Student: The target is a 3-beta hydroxysteroid dehydrogenase from Rhodospirillales: MVAIQEHFGGLHVLVNGAGIELVRKIEDTSLADFRKVMAVNLDGVFLGIKYAIPAMRDTQQSMGGGSIINISSVAGIQGHMRQIAYAGSKGGVRLMTKAAAAEAAQYGYNVRINSVHPGTIETPMVQGMIAHRDEEGQKAALEKIRQMHPIGRLGQPIDIANAILFLASDASSFMTGSEVIVDGGMTATG

The starting design is a 65-residue minibinder: MLTHKEVYEKYLEAKEEYGLSDFQELKPDDVLLKVDKVVVDGQEYLIVFIERGGIVYVVVIPLNN

In silico complex, binder last:
């Protein structure tokens, strides 16, 4: 399938943000649910890389290179309970990024490939994860999550967007196969 | 072929069912560059490419079939 190449006249930056979460005890995680998480989070990023590389290589006629940015997670670095499928998928994204970067460099494709590893970001997804609790339980859960970030707050979407922008620009021209952790210090101390 | 509206409706269905991440956001007024369908182990997906501010984003939408 090469339809992406036929439609993209000038692909310079691609963000692979594919992801679904599954919060569930190991024993309650069916193989079917495990495979759904992998199919979205892991296969989605793989397909994004697979199709982006030739499109970026084929459209680069002068200077400049391609930049592929894969959204992993702190869950791809650090273990947390009830995330066995999610963590596996995001750990896979982390290492696929390095493998793809090494191959792109070895074959001279002029494509940099890096991953971003967010901590907990204030989004509707986070609210949905705690929605089953009463109001006091939701406050307690959010405070626990906030305290996991030494900087003293949850991340905001703009915190991740700034990392993406940096990796998209020539300011990161010597970075490939790198992990950019944007987690308010979570994985530095825990 | 699926229209822009139909793609967005499928995204909303998937977001509600699976809790898609905000980094995999599709907006109703996004410019769709390409929509591709992929089947993995009997499960269908839409691979949606959008452009915002010179950056291409990939949104993967699992279909309920």

How does it sit?

Tutor: Its third strand pairs with the target's strand at V13 and V15, while its second packs against target L14, A39 and L47. The loop after its first helix lies along target G17 to I20. All structures and outcomes here are computed predictions, with no binding measured.

Student: What happens with L20V, K37Y and V56I?

Tutor: Predicted affinity is lower, and the mutant has no reliable pose. Binder L20 originally touches target I20, while K37 has no steady partner. V56 nestles against target F8, L11 and L14, where isoleucine might crowd the strand pairing, though no substitution is tested alone.

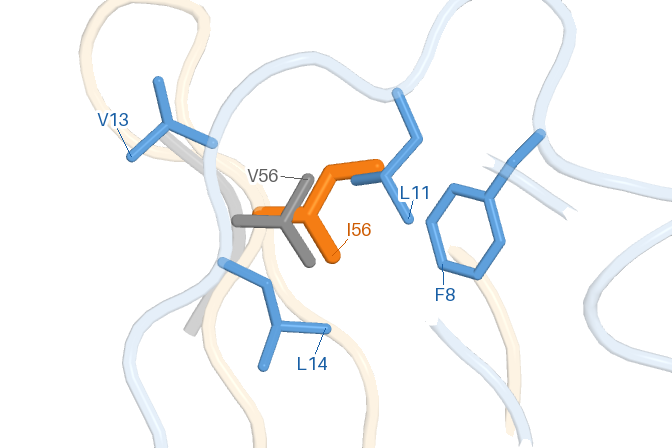
V56I overlaid on the earlier pose near target F8, L11, V13 and L14, with old side chains gray, new ones orange and target residues blue. Here and below, any dashes link polar atoms that lie close in one sampled model; the text counts only contacts that most of the models share.

Student: And Y18E, D36Q and I55A?

Tutor: A predicted loss, with the placement uncertain. Binder D36 has no stable contact, but Y18 rests on target I20 and K36, and I55 on V13. Giving up their nonpolar surface may be the cost.

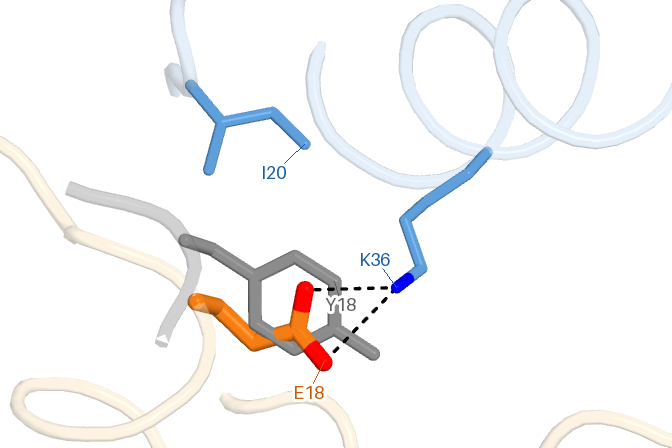
Y18E beside target I20 and K36.

Student: What about S21G, F23K and P62H?

Tutor: Computed binding goes down, and no clear pose emerges. Binder S21 hydrogen-bonds to target G17 and G19, and P62 grazes V40. F23 sits among target G17, I71, P118 and I160, plausibly poor surroundings for a charge.

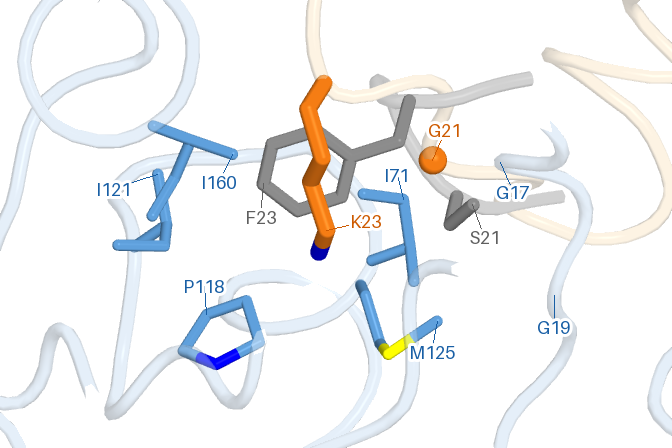
F23K and S21G near target G17, G19, I71, P118 and I160.

Student: F49V by itself?

Tutor: It is predicted to be deleterious, leaving the pose unresolved. The ring on the binder's second strand covers target L14, and valine probably cannot reach as far.

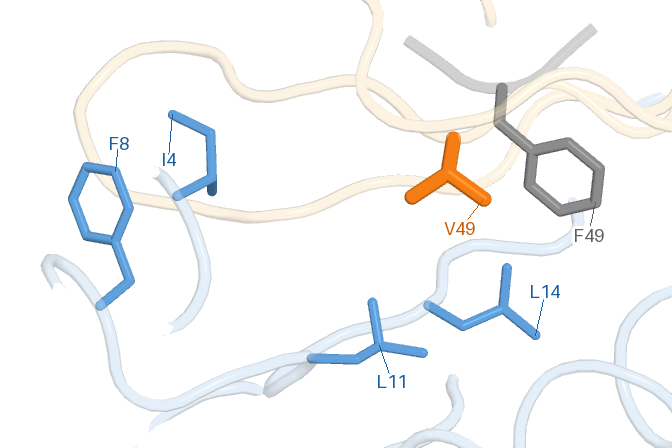
F49V with target I4, F8, L11 and L14.

Student: How do D22F, V40I and V58S fare?

Tutor: They give a large predicted gain, and this mutant becomes the incumbent. Binder S58 keeps the backbone pairing with target V15 and trades packing on L14 for a hydrogen bond to N16. I40 packs against target A39 and D43, where valine only brushed D43. F22 gives up aspartate's hydrogen bond to target T123 and just skims G19, while binder Q24 loses its contacts with target A18 and G19. The new bond and fuller packing may both help, but the credit cannot be divided.

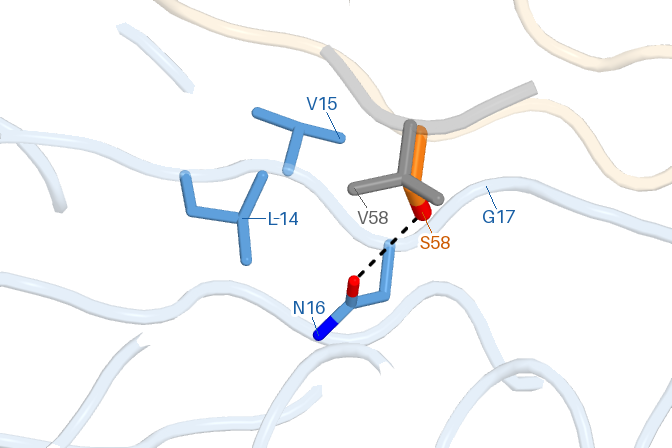
V58S alongside target L14, V15, N16 and G17.

Student: What do D36G, S58Y and P62H do to that?

Tutor: Predicted affinity is much lower, with no dependable pose. In the incumbent, D36 hydrogen-bonds to target Y51, S58 to N16, and P62 packs on V40. Tyrosine may be too bulky for serine's place in the paired strand.

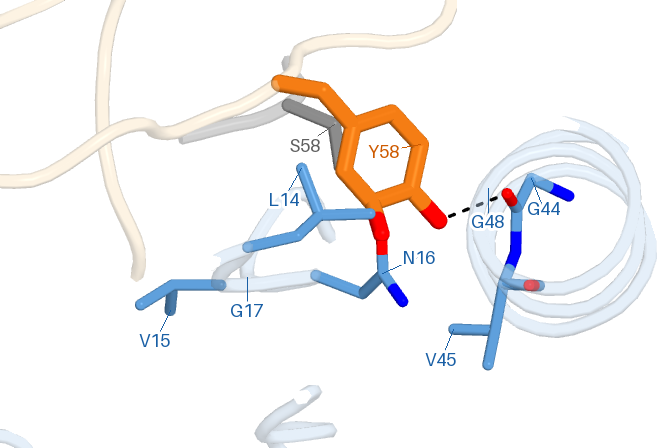
S58Y among target L14 to G17, G44, V45 and G48.

Student: And F49L, V56Y and Y57S?

Tutor: This is a far poorer predicted binder, whose position is unclear. Binder F49 covers target L14 and Y51, V56 fits against F8, L11 and L14, and Y57 lies on V15. Removing two rings and squeezing in another probably spoils that fit.

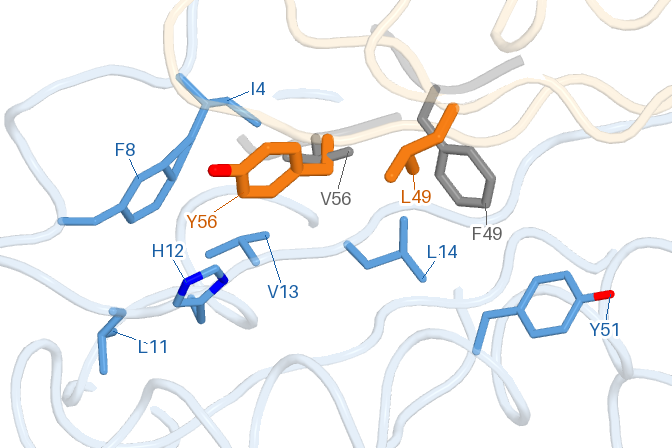
V56Y and F49L near target F8, L11, L14 and Y51.

Student: What about Y45V, I55E and V56I?

Tutor: Computed binding drops sharply, and no convincing pose remains. The mutant shrinks the ring lying on target A39 and V40, puts a charge by V13, and again enlarges binder V56. Any of these could contribute.

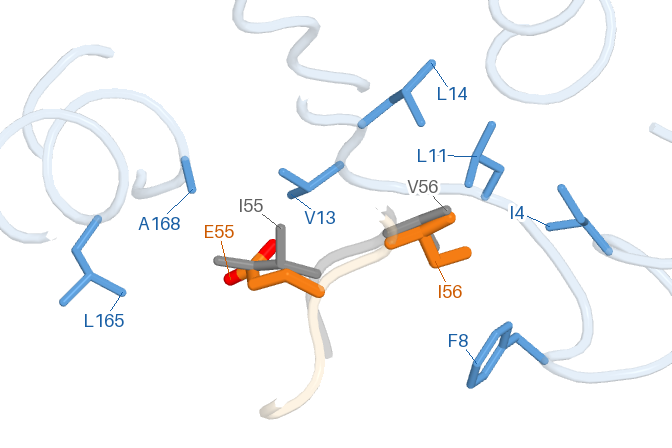
V56I and I55E near target F8, L11, V13 and L14.

Student: K34P, D36N and Y45F?

Tutor: A predicted loss, though the mutant still docks. Binder F45 keeps tyrosine's packing on target A39 and V40. P34 touches target A3 where lysine touched I4, and N36 lacks the bond to Y51. Binder V59 gains target A18, but F23, V38 and I47 lose I71, L47 and Y51 respectively. Proline may distort the first strand and loosen the packing.

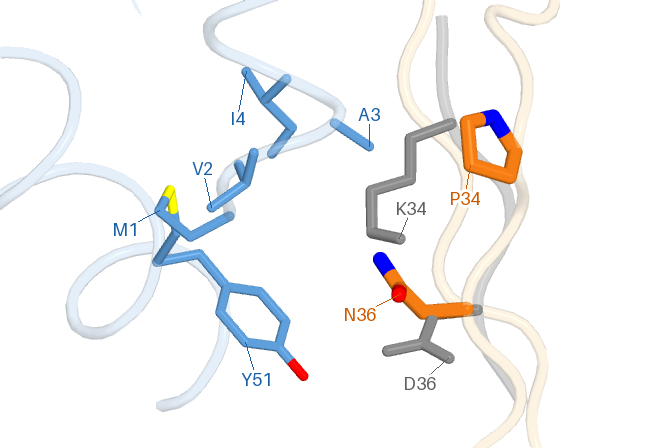
K34P and D36N with target A3, I4 and Y51.

Student: How about D41L, I55V and S58A?

Tutor: Together they are predicted to be strongly deleterious, with no settled pose. Leucine cannot form the salt bridge to target R35, alanine lacks the hydroxyl to bond with N16, and valine offers V13 less surface. The polar losses are plausible causes, but neither is isolated.

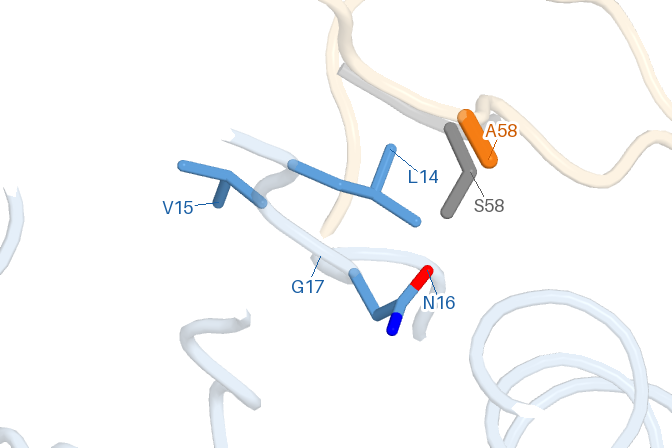
S58A overlaid on the earlier pose beside target L14, V15, N16 and G17.

Student: And F23V, F49H and V60F?

Tutor: Predicted affinity is far lower, and the placement is unreliable. Binder F23 fills a site by target V15, G17, I71, I160 and I164, which valine would fill less. Histidine brings polarity to target L14 and Y51, and a ring replacing binder V60 may crowd target V40 and G44.

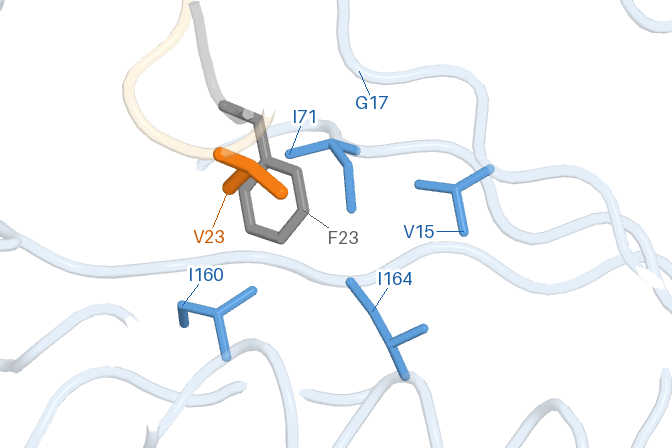
F23V among target V15, G17, I71, I160 and I164.

Student: Y57Q alone?

Tutor: That brings a large predicted loss and no trustworthy pose. The binder's ring lies on target V15, and flexible, polar glutamine is presumably a poor cover for it. The earlier loss with Y57S fits this reading.

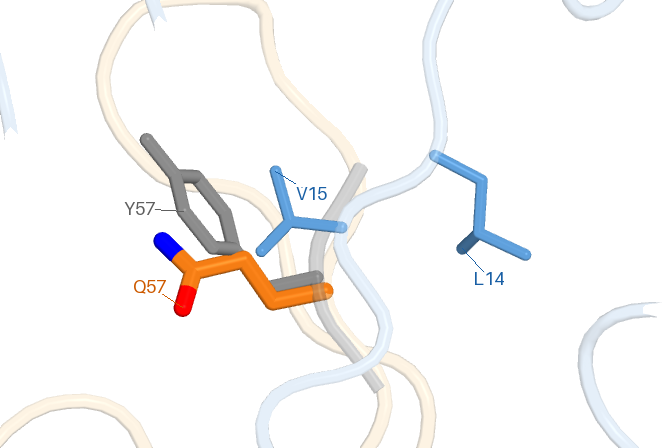
Y57Q beside target L14 and V15.

Student: What of Y18N, S21E and I55K?

Tutor: Computed binding goes down steeply, leaving the pose undefined. Binder Y18 leans on target K36, S21 pairs with the G19 backbone, and I55 touches V13. Lysine seems ill suited to that nonpolar contact, though position 55 only ever changes alongside others.

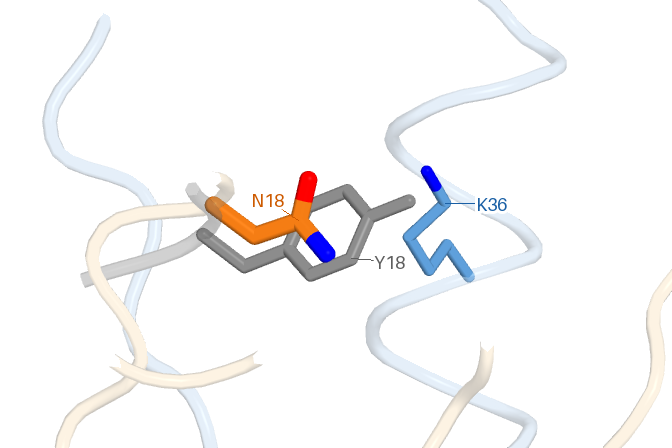
Y18N overlaid on the earlier pose next to target K36.

Student: And F23T?

Tutor: It is predicted to be beneficial, and this mutant is the new incumbent. Threonine gives up the ring's contacts with target V15, I160 and I164, keeps G17 and I71, and hydrogen-bonds to the G17 backbone. Binder Y18 gains a bond to target K36, while S21 and F22 pick up packing on G19 and P157. Binder D36 loses its bond to target Y51, so that bond looks dispensable.

Student: Isn't threonine shaped like valine?

Tutor: Yes, but its hydroxyl can bond to exposed backbone, which may be the difference. F23V came with other substitutions, so the comparison is imperfect.

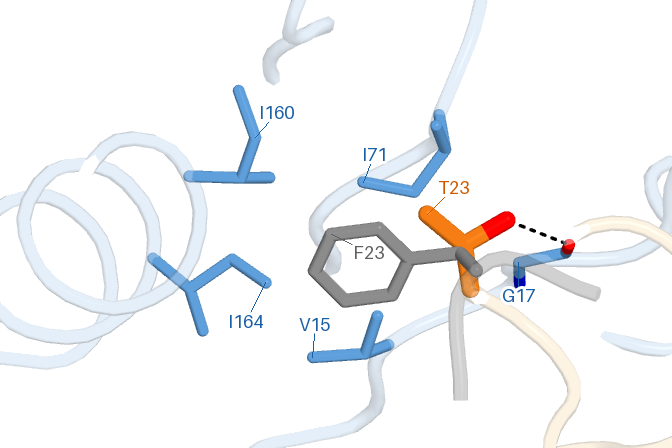
F23T with target V15, G17, I71, I160 and I164.

Student: What about H4F, Y57F and V59Q?

Tutor: Predicted affinity is higher, so these are carried into the incumbent. Binder F57 still covers target V15, suggesting that the ring matters more than its hydroxyl. Position 4 has no steady contact before or after, and Q59 merely grazes target A18 and G19, where valine had no stable partner. The binder's loop shifts: L20 and F22 pack on target I20, S21 switches its backbone bond from G19 to E21, and Y18 leaves K36. These contacts do not reveal which substitution helps.

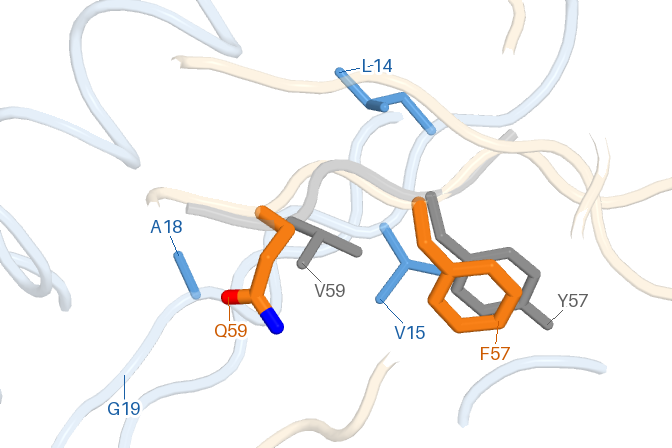
Y57F and V59Q near target L14, V15, A18 and G19.

Student: And S21I, L33N and P62I?

Tutor: The mutant is a poorer predicted binder. I21 keeps serine's contacts with target E21 and M125 and adds M129. N33 packs on target F8, where leucine skimmed I4 and H7, and I62 adds K36 to proline's contact with V40. Binder T23 and I55 gain target M125 and V13, while N65 loses its hydrogen bond to K36. With so much added packing, the contacts do not readily explain the loss.

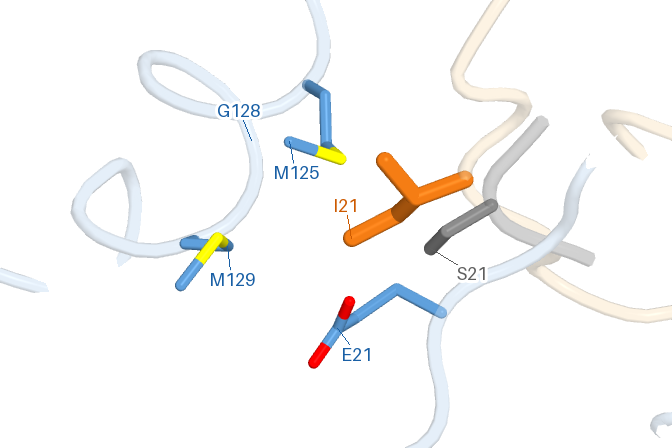
S21I near target E21, M125, G128 and M129.

Student: Which design is best overall?

Tutor: The one carrying H4F, D22F, F23T, V40I, Y57F, V58S and V59Q, a far better predicted binder than the start, with a confidently modelled interface: MLTFKEVYEKYLEAKEEYGLSFTQELKPDDVLLKVDKVVIDGQEYLIVFIERGGIVFSQVIPLNN

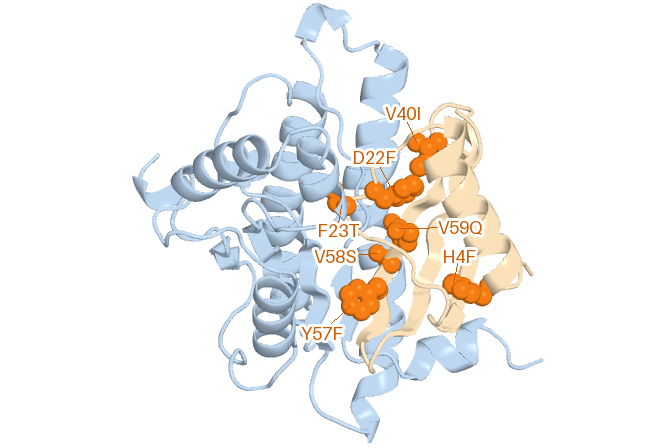
The final complex, with the target pale blue, the binder pale orange and side chains that differ from the start as orange spheres.

Student: So what does this target want?

Tutor: The predictions favor a binder strand paired with target V15, with valine at 56 against L11 and L14, an aromatic ring at 57 over V15, and serine at 58 bonding to N16. Beside it they favor phenylalanine at 49 on target F8, L14 and Y51. In the loop, threonine at 23 is preferred to phenylalanine, and ends up bonding to the target's G19 backbone. The best design also keeps nonpolar packing from binder I40, Y45, I47 and V60 on target A39, V40 and L47, and the salt bridge from binder D41 to target R35.

The clearest things to avoid are valine at 49 and glutamine at 57, each a predicted loss alone. Extra bulk at 56, 58 or 60, charge at 55 and proline at 34 also look unfavorable, though only in combined substitutions.